Engineer: Which surface of the target does this binder cover?

Analyst: A mostly helical face of a PRD domain-containing protein from Bacillales, where hydrophobic patches lie among charged and polar side chains. Every structure and binding outcome we discuss is predicted, not measured.

Engineer: The target sequence is: MDATLKERVDLLHDTNQINDEIYHRLPGIFDEVEKYLDVILTEENAGSFASHVSVALQRISENNPVTEISDELKSVIEANPKYYQFAKEVLSAGSLNVDAEAAFITLYFCLLTGEENA

The starting minibinder, 72 residues long, is: MEEKIKEVLRSFFPEEEVQAFIKSYREAEQAIIELFGPGSSFVIFIRAYFLNMAIKLALKKRRENEAERRRQ

Predicted complex (target, then binder):
């Protein structure tokens, strides 16, 4: 994990935005995202992504994931089915439905790569 | 989300500044809800945007505090 992004993740933990399990899980998640998308995650390009994914994981850990996929996000996941499947794998929590959370993460993948991919 | 933003800011900034930030957050969130509806992804984005901004301010402040300690 890049040092500048680690400072953000440390602050999220220090301010009780994420629990210990998520805090320890995030470096591995970011490594997988970097490998899959062929990008380097830094504070400059991925600060918002890091916060969003962290809060989404916290919602999932509280058994309270978002459940609706807006029309805007439906278009994004239809155009990017491989990113959507990968986002579901990143967020996977057993049998819990993470479809709506993954749809939102798919949009972030598009922003990180600057392109639509399927 | 409001409580998450307060938790990020309250260790670094005086209460008056925290409340001013929260006022801006509430106004922006309400405007997006009125324009797009409460279920829109834009509502989720505006909430994430303000949390991200709060974190950036707190990180900057933390680094400034560390720099001051090193000069002493």

The first round swaps a binder loop residue, G39N. Where does that stand against the start?

Analyst: Level with it in predicted binding. G39 only grazes target S70, while N39 rests against target E68. That contact seems to add little, so the start remains the current lead.

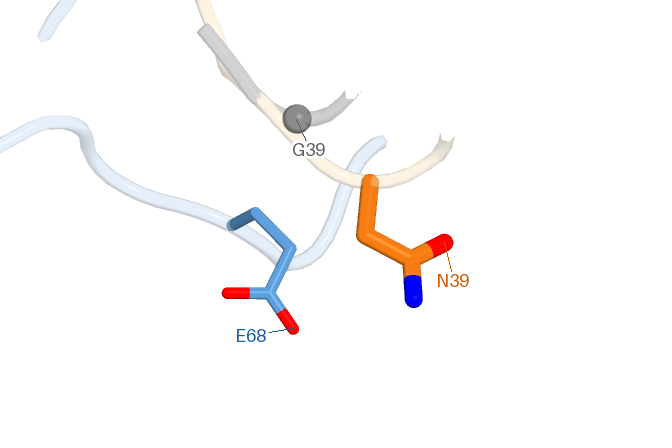
G39N beside target E68, with the old side chain gray, the new one orange and target residues blue. Here and below, any dashes link polar atoms that lie close in one sampled model; the description keeps to bonds found in a majority of the models.

Engineer: What happens to binding with K4R, in helix 1?

Analyst: It is predicted to rise sharply. K4 already lies against target Q17 and makes a backbone hydrogen bond with it. R4 bonds to both the backbone and side chain of Q17 and also reaches target V55. Arginine's broad tip, with several hydrogen-bond donors, probably suits this loop better. This becomes the current lead.

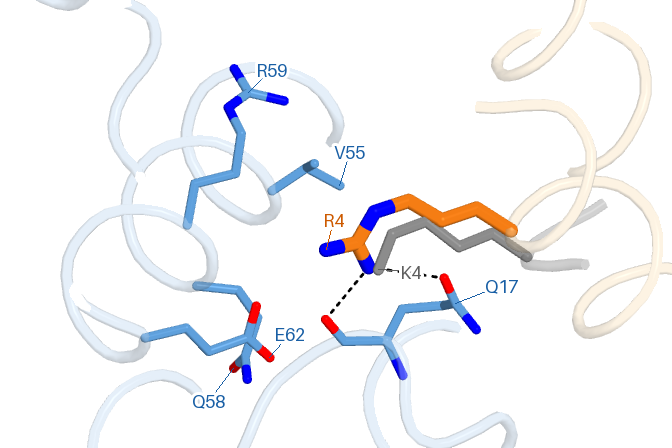
K4R with target Q17, V55, Q58, R59 and E62.

Engineer: Is S41T with R62L, both in helix 3, better, worse or a tie?

Analyst: Worse, by prediction. T41 hydrogen-bonds to target S70 and E72, which S41 only brushed. But L62 gives up arginine's salt bridge to target D14 and its packing on target L11, and binder E66 now sits near the like-charged target E7. Neither swap can be blamed individually, and both are dropped.

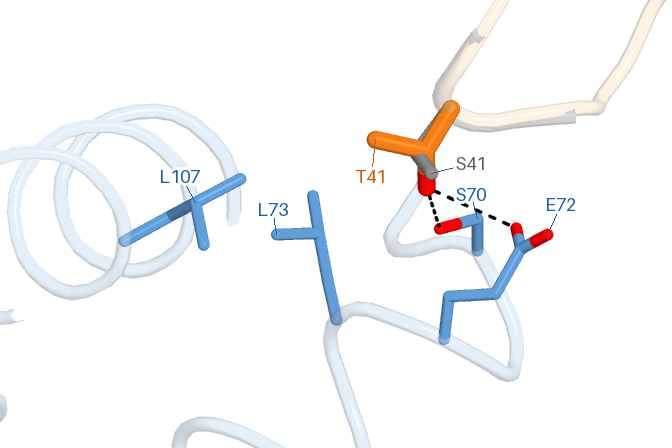
S41T with target S70, E72, L73 and L107.

Engineer: Would F45L with N52D, also in helix 3, be a step backward?

Analyst: No, a predicted step forward. L45 touches target F104 and L107, as F45 did. D52 turns asparagine's hydrogen bond with target R8 into a salt bridge and adds a hydrogen bond to target S48, while binder S41 gains contact with target F104. The charge pairing is a plausible cause, though this round cannot separate the swaps. Both join the current lead.

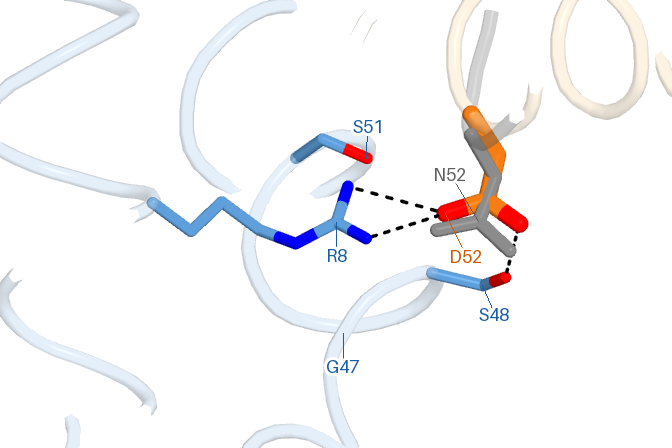
N52D with target R8, G47, S48 and S51.

Engineer: Does K56E, a turn further along, reduce affinity?

Analyst: Yes, predicted affinity falls. K56 hardly meets target R8 and E43, whereas E56 forms a salt bridge with R8, and binder R4 gains another with target E62. These contacts do not explain the decline. K56 stays.

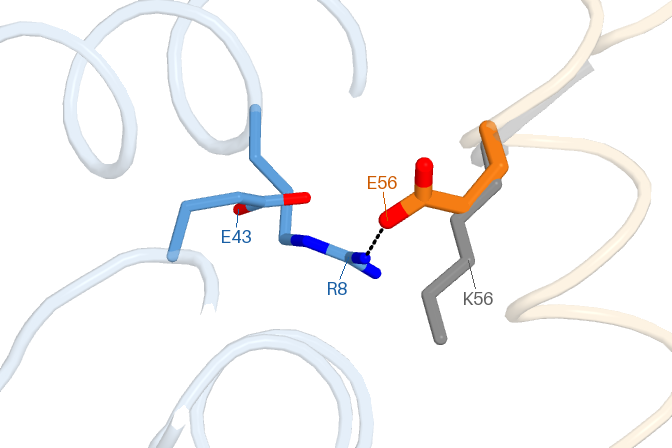
K56E with target R8 and E43.

Engineer: Where does V8L, in helix 1, stand against the current lead?

Analyst: Behind it, as modelled. V8 sits against target Q17, but L8 meets target T15 instead, and binder E7 loses its hydrogen bond to Q17. The larger side chain may disturb the fit around that loop, so valine is kept.

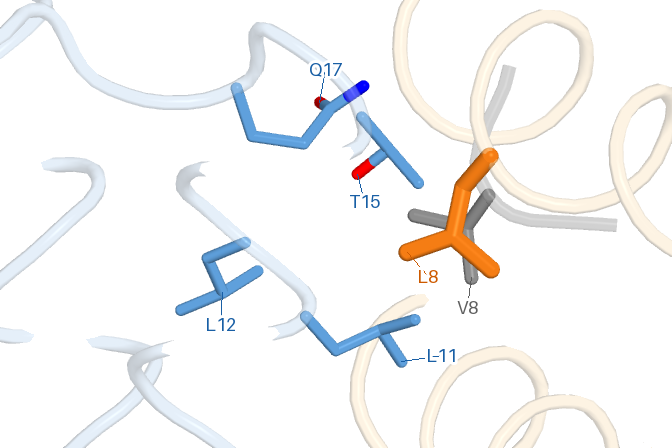
V8L with target L11, L12, T15 and Q17.

Engineer: What does A48M, in helix 3, do to binding?

Analyst: Binding is expected to go up. Alanine scarcely reaches target H52 and Y108, while methionine lies across target S51, H52 and V55. Its long, flexible side chain probably fills space that alanine left empty. The swap is carried forward.

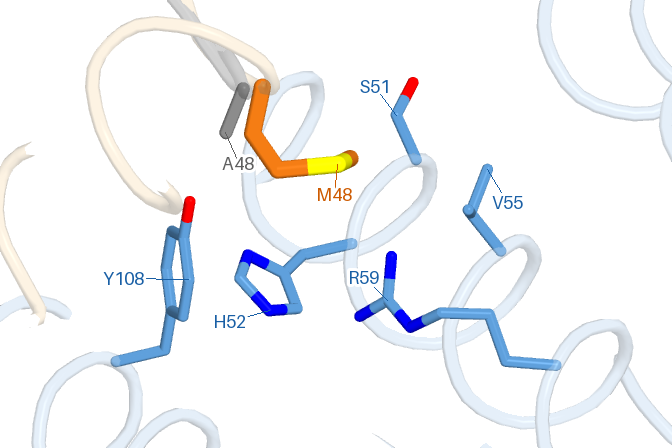
A48M with target S51, H52, V55, R59 and Y108.

Engineer: How would you tag L51F, in the same helix: better, worse or tie?

Analyst: A predicted tie. L51 just skims target V55, whereas F51 contacts target L12, Q17, S51 and V55. Why the extra packing brings no clear benefit is not apparent. The current lead keeps leucine.

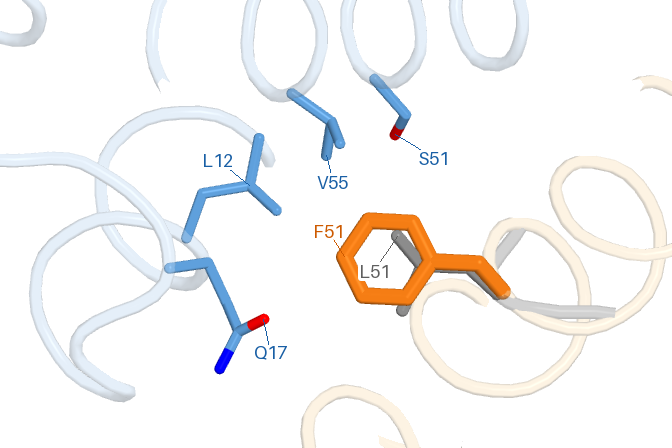
L51F with target L12, Q17, S51 and V55.

Engineer: Would D52M with R62L be a step backward?

Analyst: Yes, predicted binding worsens greatly. D52 and R62 formed salt bridges with target R8 and D14 respectively, and neither replacement can do so. Losing both may be the cause, but the variant has no reliable placement on the target, so its contacts cannot be read. Neither swap is kept.

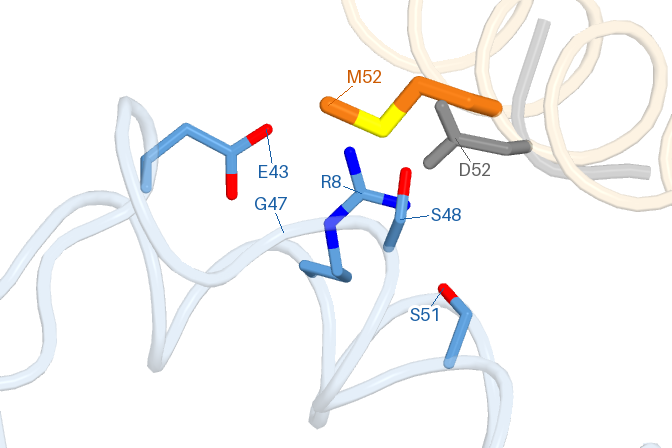
D52M with target R8, E43, G47, S48 and S51.

Engineer: Does I55V, in helix 3, lower affinity?

Analyst: No, computed affinity seems steady. Binder I55 nestles against target R8, L11 and L12, and the shorter valine loses only L12. That contact appears dispensable, but with no gain, isoleucine stays.

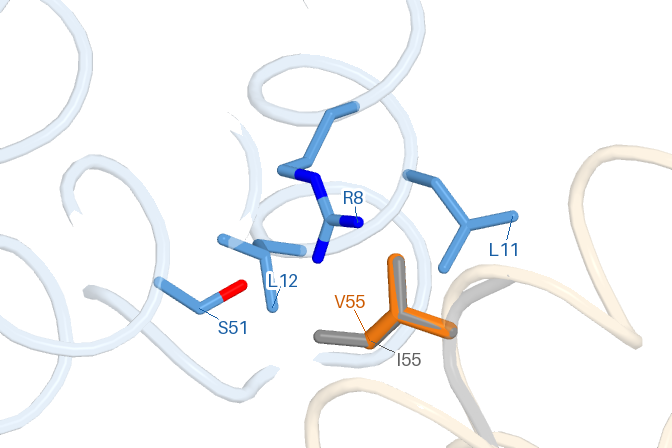
I55V with target R8, L11, L12 and S51.

Engineer: Where does a round pairing S41N with L45F stand?

Analyst: Behind the current lead in predicted binding. N41 keeps serine's hydrogen bond to target S70 but loses target L73 and F104. F45 holds target L107 but also loses F104. Binder F42, M48 and D52 lose packing on target E72, V55 and S48 respectively, suggesting that the bulkier pair shifts helix 3. Both swaps are set aside.

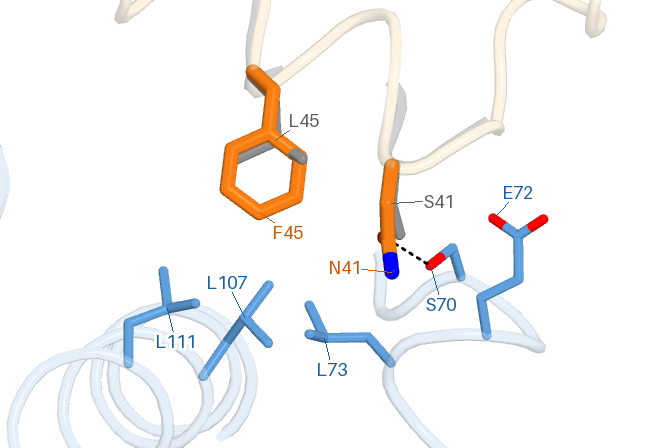
S41N and L45F, with the old binder laid onto the new pose, beside target S70, E72, L73, L107 and L111.

Engineer: What happens to binding with R62I alone?

Analyst: It is predicted to stay put. The salt bridge to target D14 goes, I62 only grazes target L11, and binder I55 loses its L11 contact too. So that bridge seems less important than it looks, which cautions against blaming its loss alone for the R62L rounds. The current lead retains arginine.

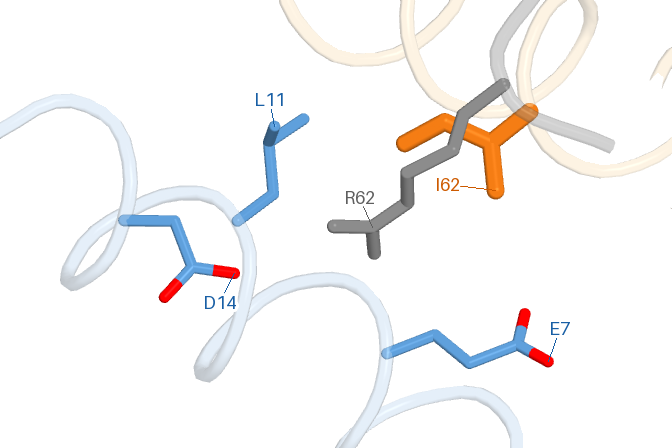
R62I with target E7, L11 and D14.

Engineer: Back in helix 1, is R4E better, worse or a tie?

Analyst: Worse in the predictions. E4 still lies against target Q17 with a backbone hydrogen bond, much as lysine did, but lacks arginine's fuller bonding and its reach to target V55. Those losses probably account for the drop, and R4 stays.

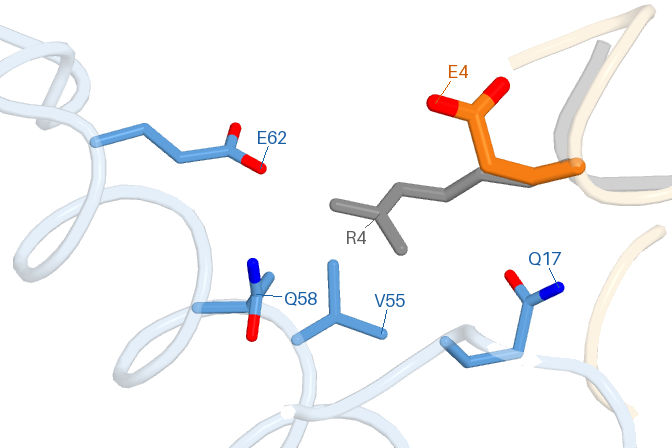
R4E with target Q17, V55, Q58 and E62.

Engineer: Would M48Q with D52L set the binder back?

Analyst: Yes, a long way in modelled binding. No trustworthy bound arrangement emerges, so only the chemistry can guide us. Glutamine puts a polar group where methionine covered target S51, H52 and V55, and leucine cannot make aspartate's bonds to target R8 and S48. Either or both may matter, and neither is adopted.

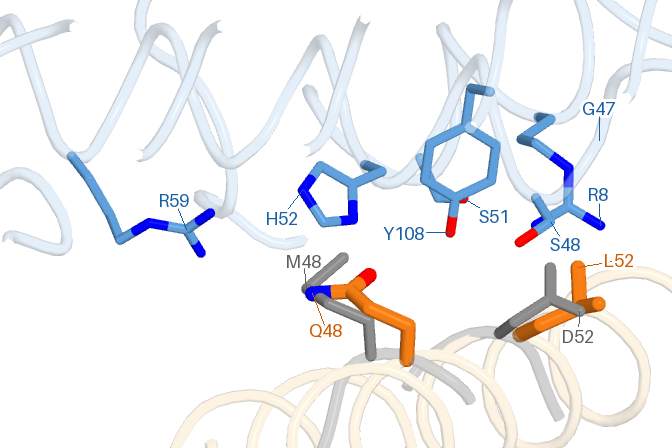
M48Q and D52L with target R8, S48, S51, H52 and their neighbours.

Engineer: Does D52H on its own reduce affinity?

Analyst: No, predicted affinity holds. The binder's histidine hydrogen-bonds to target R8 in place of the salt bridge and rests on target G47 and S48. A negative charge therefore seems optional here, given a well-fitting polar partner for R8. D52 remains in the current lead.

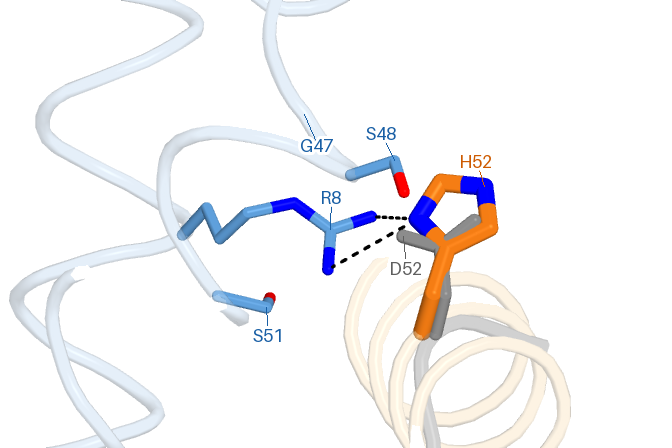
D52H with target R8, G47, S48 and S51.

Engineer: Where does R4F stand?

Analyst: Far behind the current lead, by prediction. F4 still touches target Q17 but makes no hydrogen bond to it and misses target V55, while binder R62 comes away from target L11. Lysine, arginine and glutamate all bond to Q17, so packing alone is apparently a poor substitute. Arginine is kept.

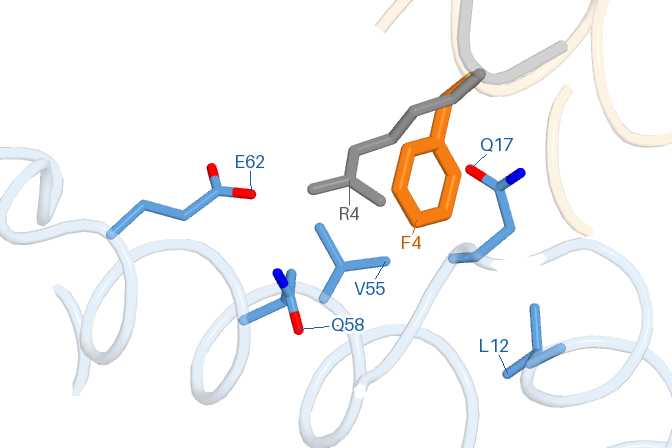
R4F with target L12, Q17, V55, Q58 and E62.

Engineer: What happens to binding with L59Y, in helix 3?

Analyst: It is expected to go down. L59 fits against target E7, R8 and L11. Tyrosine keeps R8 but turns to target T4 and E43, hydrogen-bonding to the latter. Binder R63 gains a bond to T4, and binder R62 loses L11. The new bonds seemingly fail to repay the lost packing, so leucine stays.

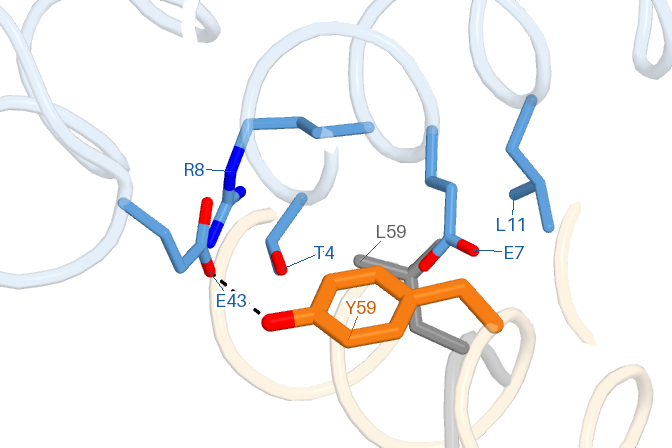
L59Y with target T4, E7, R8, L11 and E43.

Engineer: And L59K with R62P: better, worse or tie?

Analyst: Much worse, as computed. K59 trades leucine's packing for a salt bridge with target E43 and a hydrogen bond to the backbone of target T4. P62 holds neither target L11 nor D14, and binder R63 loses its salt bridge with target E7. Proline may also distort the helix, though the two swaps' effects cannot be separated. Both are dropped.

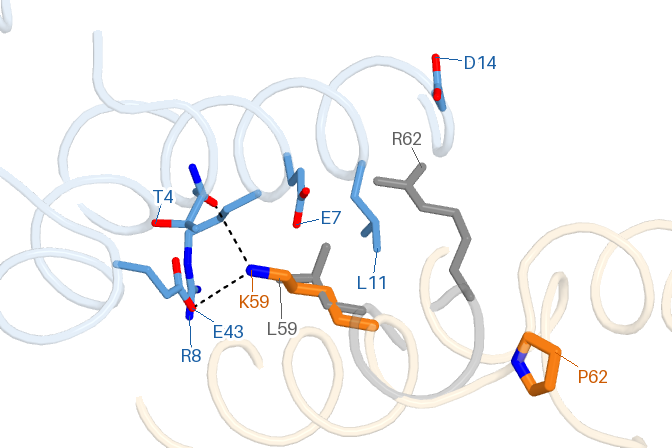
L59K and R62P with target T4, E7, R8, L11, D14 and E43.

Engineer: Which design comes out best overall?

Analyst: The one carrying K4R, F45L, A48M and N52D. It is predicted to bind far better than the start, and its interface is modelled with confidence. Its sequence is: MEERIKEVLRSFFPEEEVQAFIKSYREAEQAIIELFGPGSSFVILIRMYFLDMAIKLALKKRRENEAERRRQ

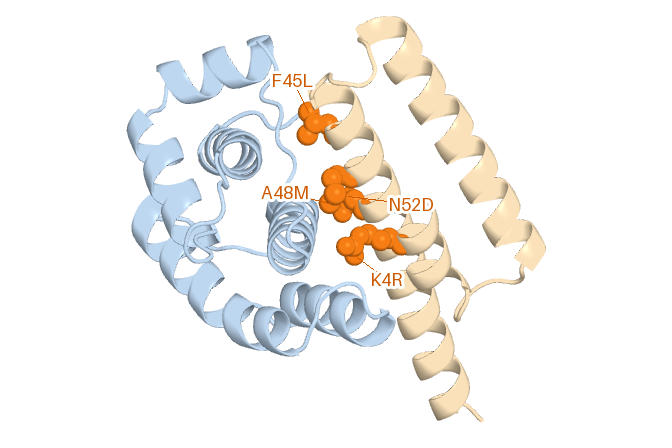
The whole final complex, with the target pale blue, the binder pale orange and side chains that differ from the start as orange spheres.

Engineer: So what does this target want from a binder?

Analyst: In helix 1, the predictions favor arginine at position 4, hydrogen-bonding to target Q17 and reaching target V55, with a compact valine at position 8.

Helix 3 carries most of the interface. There they favor methionine at 48 across target S51, H52 and V55, a polar partner for target R8 at 52, either aspartate or histidine, and leucine at 59 against target L11. Isoleucine or valine serves at 55. Binder S41 and L45 appear to suit the patch around target F104, although neither is varied alone. Position 62 can give up its salt bridge, at least to isoleucine.

They disfavor glutamate and especially phenylalanine at 4, leucine at 8, glutamate at 56 and tyrosine at 59. Pairs that put a hydrophobic residue at 52, or lysine at 59 with proline at 62, fare particularly badly. An added contact is not enough to justify a swap, since several variants gain packing or a salt bridge with no rise in predicted binding.